# Side-chain choices for a minibinder against a Maf-like protein

The site on this Maf-like protein from Saccharomycetales poses a mixed chemical problem. It presents a strand with backbone groups available for hydrogen bonding, a nonpolar patch beside it, and a scattering of charged side chains. A binder has to cover the nonpolar surface while making up for the water it strips from polar groups. All structures and rankings here are computational predictions, and none has been tested by experiment.

Target sequence: MTEIAPFNHPVYEALKGKRFVLASTSPRRLEILNSLGFTDVEIIASNFPEDLDKSQHTPENYVLNTAIAKGRDVFEAIKNKGESVDLILAADTVVEVNGTLFEKPRNREEHFNAIKTCRDSPHPVRAISGVVLLIVKGEGSSMKYTQETFTESTEIIMDKDATDAMIDAYINTGEGSKVAGGFKIQGFGALFMKGVIGDYMNVVGLPFTSTFRTICHGLDVSL

Starting binder, 63 residues: RRPPLTAAELERLEDALDAFLERRAAERGVSLEEIQRQYGYVRFRRNEQGELVFETKDGVYTV

Backbone model:
Amino acid sequence: MTEIAPFNHPVYEALKGKRFVLASTSPRRLEILNSLGFTDVEIIASNFPEDLDKSQHTPENYVLNTAIAKGRDVFEAIKNKGESVDLILAADTVVEVNGTLFEKPRNREEHFNAIKTCRDSPHPVRAISGVVLLIVKGEGSSMKYTQETFTESTEIIMDKDATDAMIDAYINTGEGSKVAGGFKIQGFGALFMKGVIGDYMNVVGLPFTSTFRTICHGLDVSL
Amino acid sequence: RRPPLTAAELERLEDALDAFLERRAAERGVSLEEIQRQYGYVRFRRNEQGELVFETKDGVYTV
Repeated sequence: MTEIAPFNHPVYEALKGKRFVLASTSPRRLEILNSLGFTDVEIIASNFPEDLDKSQHTPENYVLNTAIAKGRDVFEAIKNKGESVDLILAADTVVEVNGTLFEKPRNREEHFNAIKTCRDSPHPVRAISGVVLLIVKGEGSSMKYTQETFTESTEIIMDKDATDAMIDAYINTGEGSKVAGGFKIQGFGALFMKGVIGDYMNVVGLPFTSTFRTICHGLDVSL
Repeated sequence: RRPPLTAAELERLEDALDAFLERRAAERGVSLEEIQRQYGYVRFRRNEQGELVFETKDGVYTV
């Protein structure tokens, strides 16, 4: 077993005694928060599908506004139950190719077409996330929040030599059915990729460095 | 002090929630989108016995 020394930072002391909610059911996003050292995190997320019109938003605005809506929904749910909270983190991620957005595939045809389009397109393939941190103050009916937001784009370099048969075999595993674009970099979906340009954890589900900085800023903690 | 949920446990919870929602949509003859709207939000946690549960506005369901 390989052991490393603890990464110490004032942000962890600032979080002691605070209630931190991840407004997402994504195992990958919780794992990323845990990897950043944020381990006392509850999961309360909206089941509502977001219904923003993709044609009326840039990809960045789409994911950011979706993330903001998710965070607001969770804040209201907590407030309506008479509970308190200190921080809520929400995120949304899409895969974008030449203006076309690929969210979680809804069926096998969409799944195959998403991966095939990413593989075959002459345009860059990008994972684009919108992230919001709600910083909550007050109690009861006076509970309110401010927000810190960012968007992040990471380019995915696809393996053009991946075959249609490989795509079919991948879809049969069920692995990519719950992720934007339909392929997971942490699994067999990595067979479709040669590399990334930017924050690779953004491709996994949540930007690493920008999320850490946003949490520090929201808690008024220097980097 | 409750142990934090692991990634493997979250995957089980997410799969269970998805199966639950699909089953309810079929039972009620509505789209998955409509059933998601009906159930609102979800909380993933452990119950007092340490079992994995997901909690909706309507109930608590053991995985």

In the starting model, the binder's first helix rests L10 against target P27, L30 and I43, while its D15 and D18 form salt bridges with target K178. Binder G40, V42 and F44 make backbone hydrogen bonds with target N47, A45 and I43, respectively. From the second strand, binder E55 pairs with target K81. Each variant is made from the best design so far, called the incumbent, and compared with it.

1. L10I ranks about level with the incumbent. In the binder's first helix, isoleucine meets the same target residues as leucine: P27, L30 and I43. The two side chains are equal in size and differ in branching, and this nonpolar patch appears to accept either shape. The starting design stays in place.

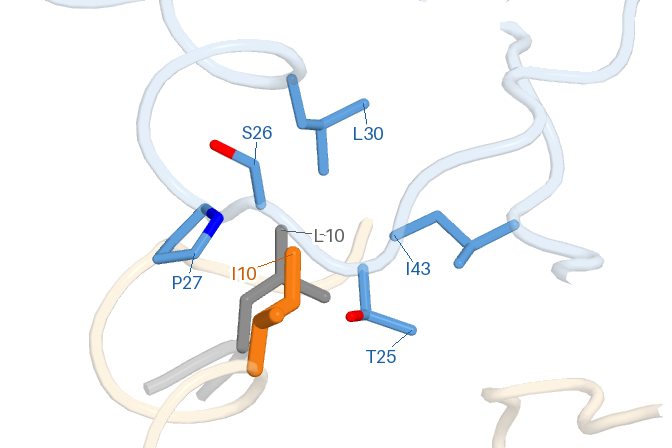
L10I beside target T25, P27, L30 and I43, with the old side chain in gray, the new one in orange and target residues in blue. In every panel, a dashed line is a polar contact in that particular model; the text goes by what most predictions agree on, which may be fewer bonds.

2. L10N, E11R and E14I together rank lower and are dropped. Along the first helix, N10 loses contact with target P27, and R11 gives up both P27 and a salt bridge to target K184. Binder I14 leaves target K178 for T25, P27 and I43, while binder E22 replaces D15 as a partner of K178. A polar amide on a nonpolar patch is a plausible cost, but the three effects cannot be separated.

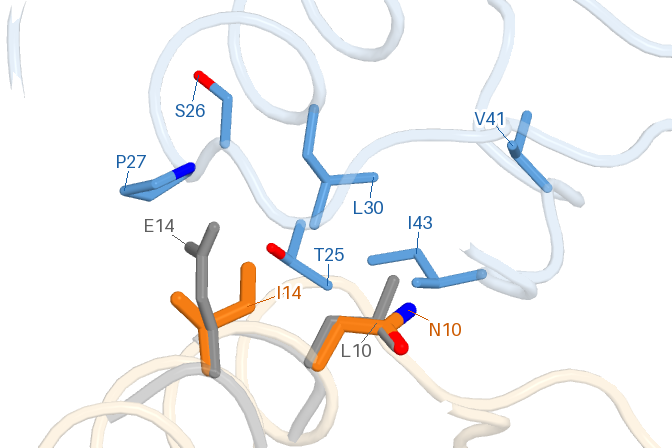
L10N and E14I near target T25, P27, L30 and I43, with the old binder laid onto the new pose.

3. With E11L, G40S and E55M, the design ranks far lower. It has no reliably predicted placement on the target, so its contacts cannot be read. The changes remove the acids that pair with target K184 and K81, and add a side chain to the loop glycine that bonds to target N47. Any of these could contribute, and none is kept.

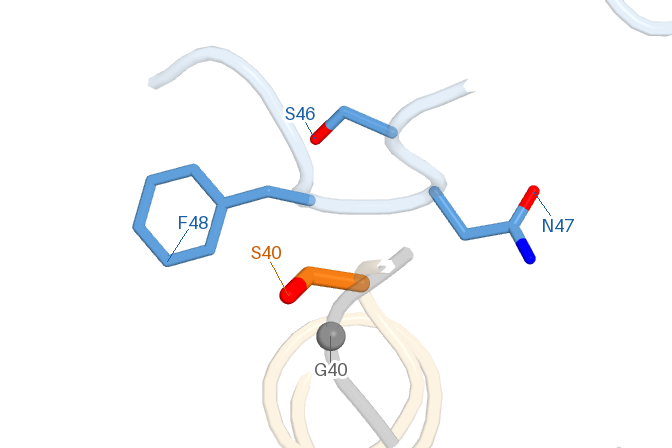
G40S shown with target S46, N47 and F48.

4. D18S leaves the ranking essentially unchanged. The first-helix aspartate forms a salt bridge with target K178, whereas serine finds no lasting partner. Binder D15 also pairs with that lysine, which may make a second acid dispensable. The incumbent stands.

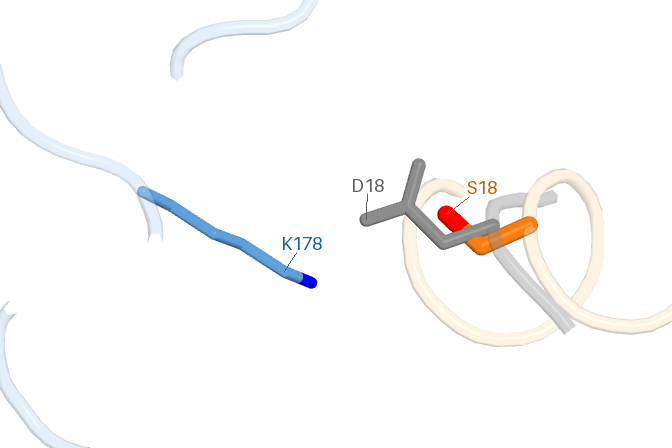
D18S shown with target K178.

5. The combination of L5F, L10I and R37M ranks lower and is set aside. Binder F5, in the opening loop, only grazes the target, as leucine does, and I10 keeps the same partners. In the second helix, M37 retains target F48 and adds P49. These contacts do not explain the decline, though the neutral result for L10I alone points toward the other changes or the combination.

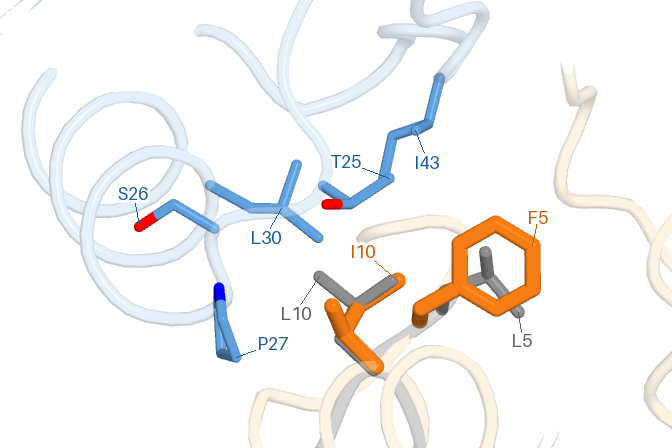
L10I and L5F with target T25, P27, L30 and I43.

6. Y39Q ranks alongside the incumbent and is not adopted. Both side chains, in the binder's second helix, merely brush target N47. With so little contact, trading an aromatic ring for an amide seems to matter little.

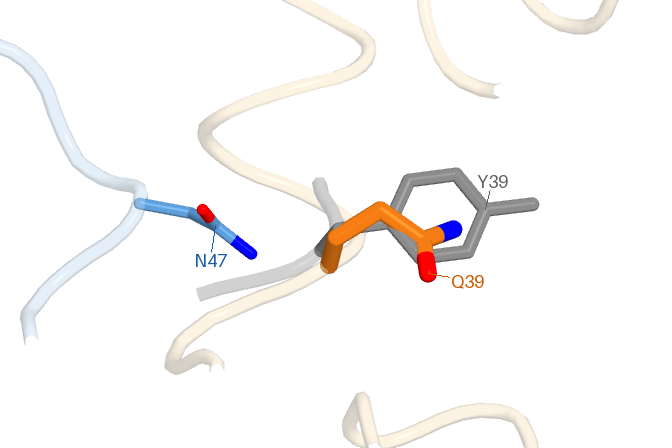
Y39Q shown with target N47.

7. D18Y makes no real difference to the ranking. The salt bridge to target K178 disappears, and the ring settles on nothing in its place. Binder Y41 also loses a backbone hydrogen bond to target N47. Since both a small and a large replacement are tolerated, binder position 18 looks permissive, although aspartate stays.

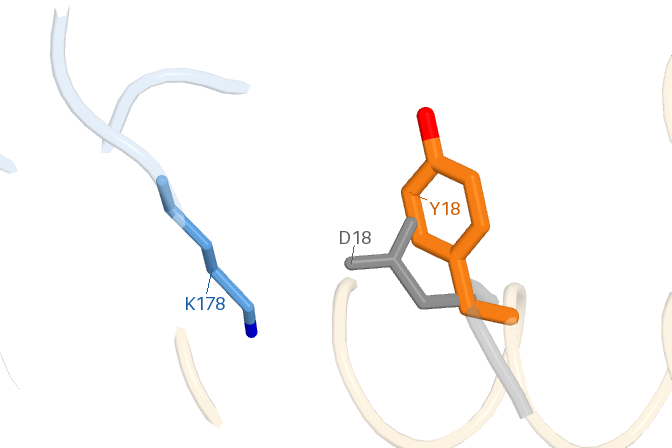
D18Y shown with target K178.

8. E55I ranks lower, so the glutamate remains. On the binder's second strand, isoleucine cannot replace the salt bridge to target K81 and makes no stable contact. Binder Y41 picks up target S46, F48 and D73 while losing its backbone bond to N47. That bond also goes in variant 7 without penalty, leaving the missing charge pair as the likelier cause.

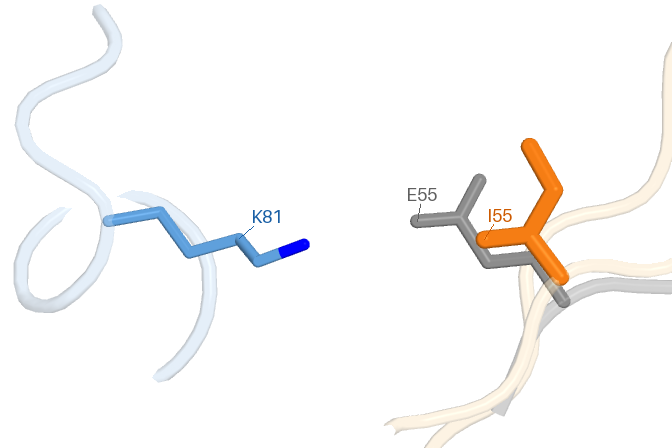
E55I shown with target K81.

9. R37A roughly ties with the incumbent, which is retained. Arginine in the binder's second helix lies against target F48, while the much shorter alanine only skims N47. The contact with the aromatic ring evidently contributes little in this setting.

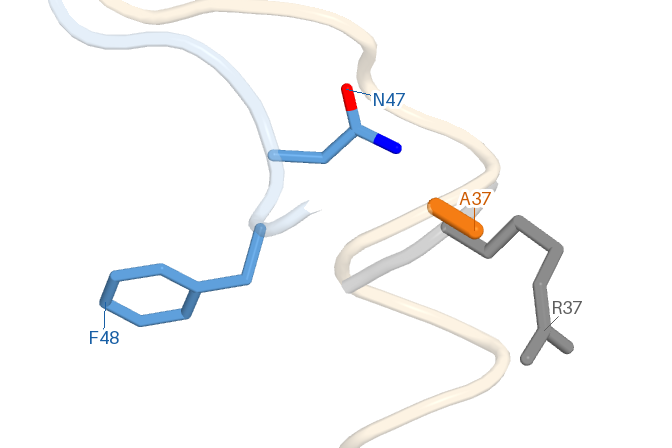
R37A near target N47 and F48.

10. E14R ranks higher and becomes the incumbent. Glutamate in the first helix rests only against target K178, whereas arginine keeps that contact and extends over target T25 and P27. It also brings a positive charge near target R28 and K178, which charge alone would argue against. The added packing of its long side chain probably outweighs the repulsion, particularly if water can screen the charged tip.

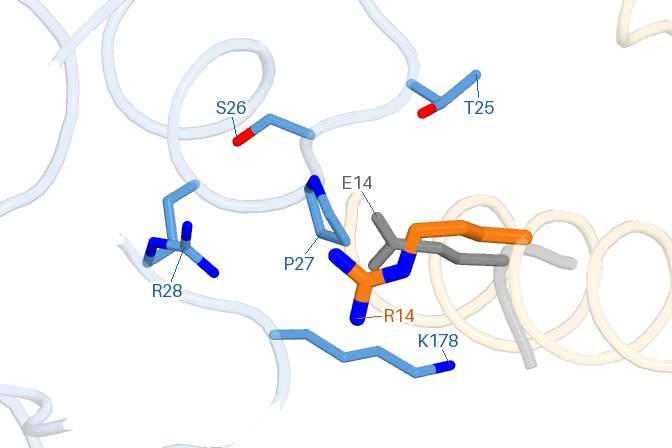
E14R among target T25, S26, P27, R28 and K178.

11. E55Y ranks lower than the new incumbent and is discarded. Tyrosine loses the salt bridge to target K81 without finding another partner, and binder R37 comes away from target F48. An aliphatic and an aromatic replacement have now both fallen short at binder position 55, suggesting that the negative charge is what counts.

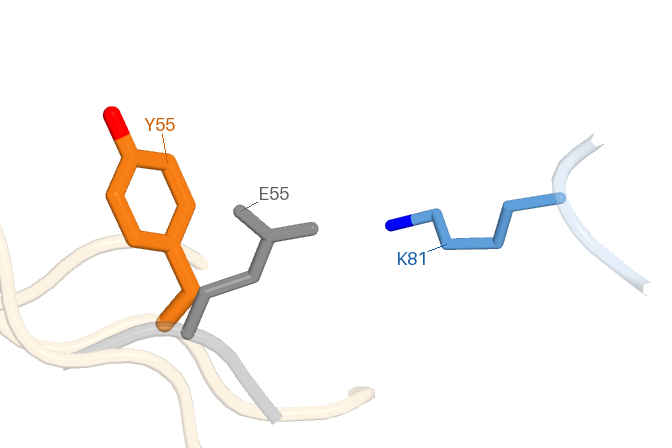
E55Y shown with target K81.

12. With Y41T, the design ranks higher, and the change is carried forward with E14R. On the binder's first strand, tyrosine contacts target A77 and K81, while threonine sits against A45 and A77. Binder G40 gains another hydrogen bond to target N47, binder P4 reaches target T39, and binder E33 leaves target P49. Threonine branches close to the backbone and generally suits strands, so it may allow a neater fit between the paired chains.

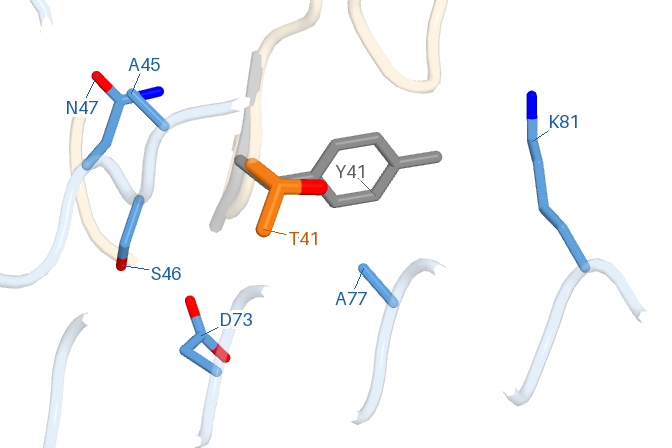
Y41T near target A45, N47, D73, A77 and K81.

13. T6N neither raises nor lowers the rank appreciably. Either residue in the binder's opening loop makes only glancing contact with target L30. A salt bridge appears between binder R1 and target D40 without evident benefit, a reminder that an extra contact need not improve a design. The change is not kept.

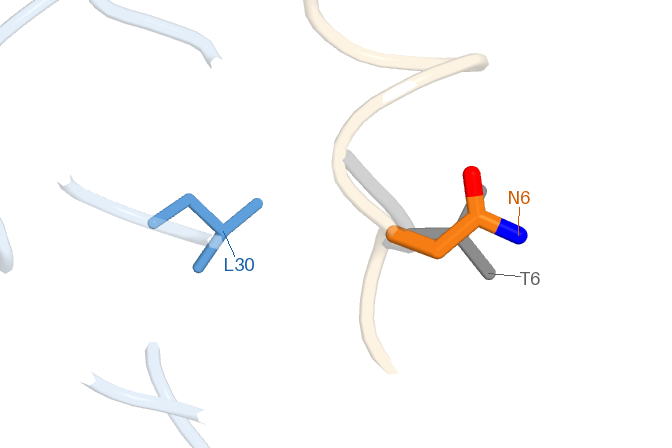
T6N shown with target L30.

14. F44N ranks far lower and is rejected. Phenylalanine on the binder's first strand lies against target T25 and I43. Asparagine preserves the backbone hydrogen bond and some contact with I43 but loses T25, and binder V42 no longer packs against target A45. Backbone pairing thus seems insufficient here: a small polar amide is probably a poor substitute for a ring that buries nonpolar surface.

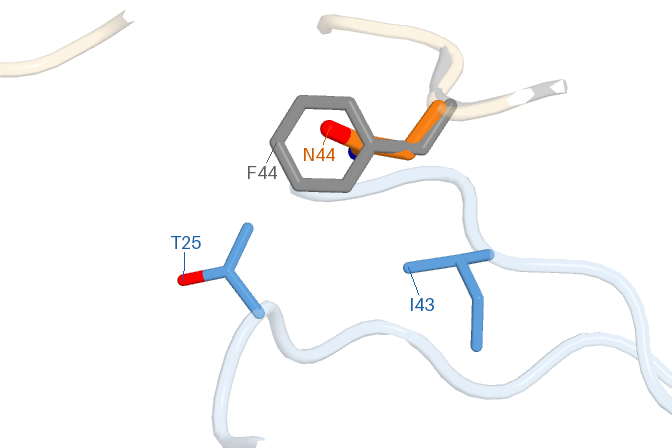
F44N beside target T25 and I43.

15. L21R, E33I and G40A jointly rank lower, leaving the incumbent in place. Binder R21, in the first helix, gains a hydrogen bond to target N47, while position 33 in the second helix has no steady partner before or after. In the loop, A40 keeps the backbone-to-backbone bond with target N47 but loses glycine's additional bond. The backbone of binder Y39 now bonds to N47, and binder T41 loses target A45. Glycine may permit a local geometry that alanine disturbs, but no variant tests this alone.

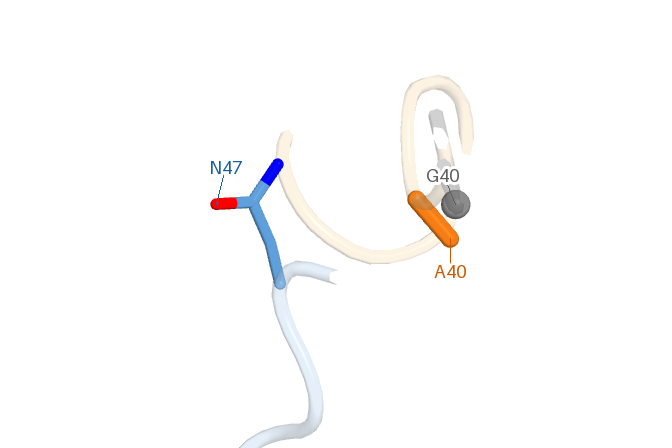
G40A shown with target N47.

16. R1K, L10V and L17F jointly rank higher, and all three enter the incumbent. Binder K1 makes faint contact with target D40, where arginine has no steady partner. In the first helix, the smaller V10 keeps target P27 and L30 but releases T25 and I43, while F17 rests against target N47, which leucine hardly reaches. Binder E33 regains target P49, and binder V42 loses its packing on target A45. The larger ring at 17 may fill space usefully, but the gain belongs to the set.

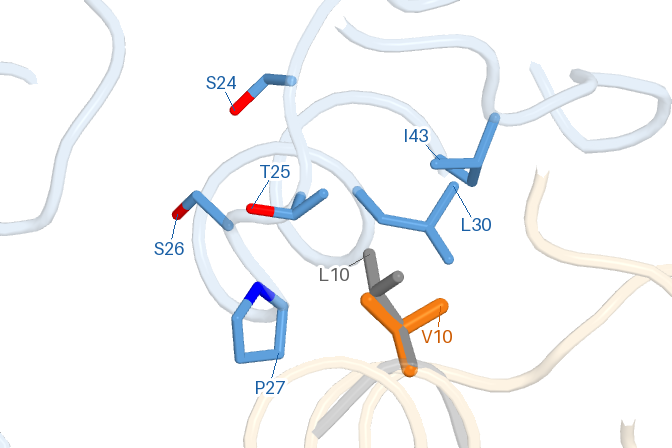
L10V near target T25, P27, L30 and I43.

17. Q36K ranks about the same as the incumbent and is not taken up. Glutamine and lysine both lean on target N47 from the binder's second helix. Each has a flexible hydrocarbon stem, which may matter more to this contact than the group at its tip.

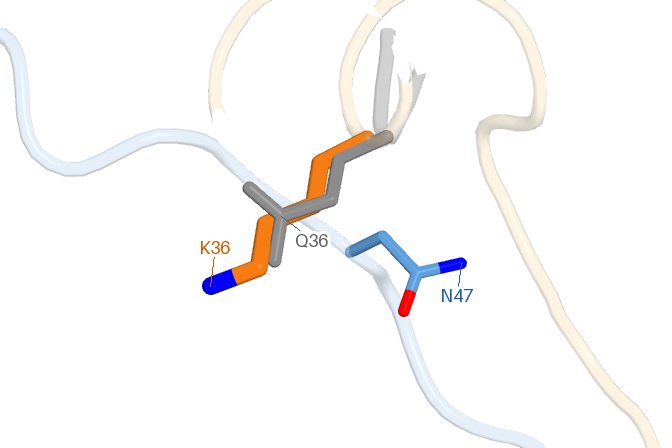
Q36K shown with target N47.

The best design overall is variant 16, which carries R1K, L10V, E14R, L17F and Y41T. It ranks far higher than the start, and its interface is predicted with confidence.

Final binder: KRPPLTAAEVERLRDAFDAFLERRAAERGVSLEEIQRQYGTVRFRRNEQGELVFETKDGVYTV

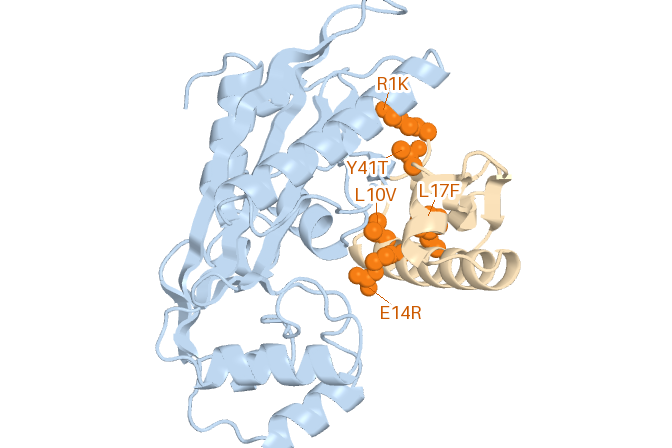
The final complex, with the target in pale blue, the binder in pale orange and side chains that differ from the start as orange spheres.

The predictions favor a binder that pairs its backbone with target I43, A45 and N47 through positions 44, 42 and 40, and supports that pairing with well-fitted side chains. The clearest preferences are phenylalanine at binder position 44 against target T25 and I43, compact threonine at 41 against target A45 and A77, and glutamate at 55 opposite target K81. On the first helix, they favor arginine over glutamate at 14, reaching across target T25 and P27 despite the positive charges nearby. An aliphatic residue at binder position 10 appears to suit target P27 and L30, although valine there and phenylalanine at 17 are supported only as part of a group.

Binder positions 6, 18, 36, 37 and 39 tolerate the single changes tried. The predictions argue most strongly against a small polar residue at 44, and consistently against losing the acid at 55. With less certainty, because those changes come only in combinations, they also discourage making position 10 polar or replacing the glycine at 40.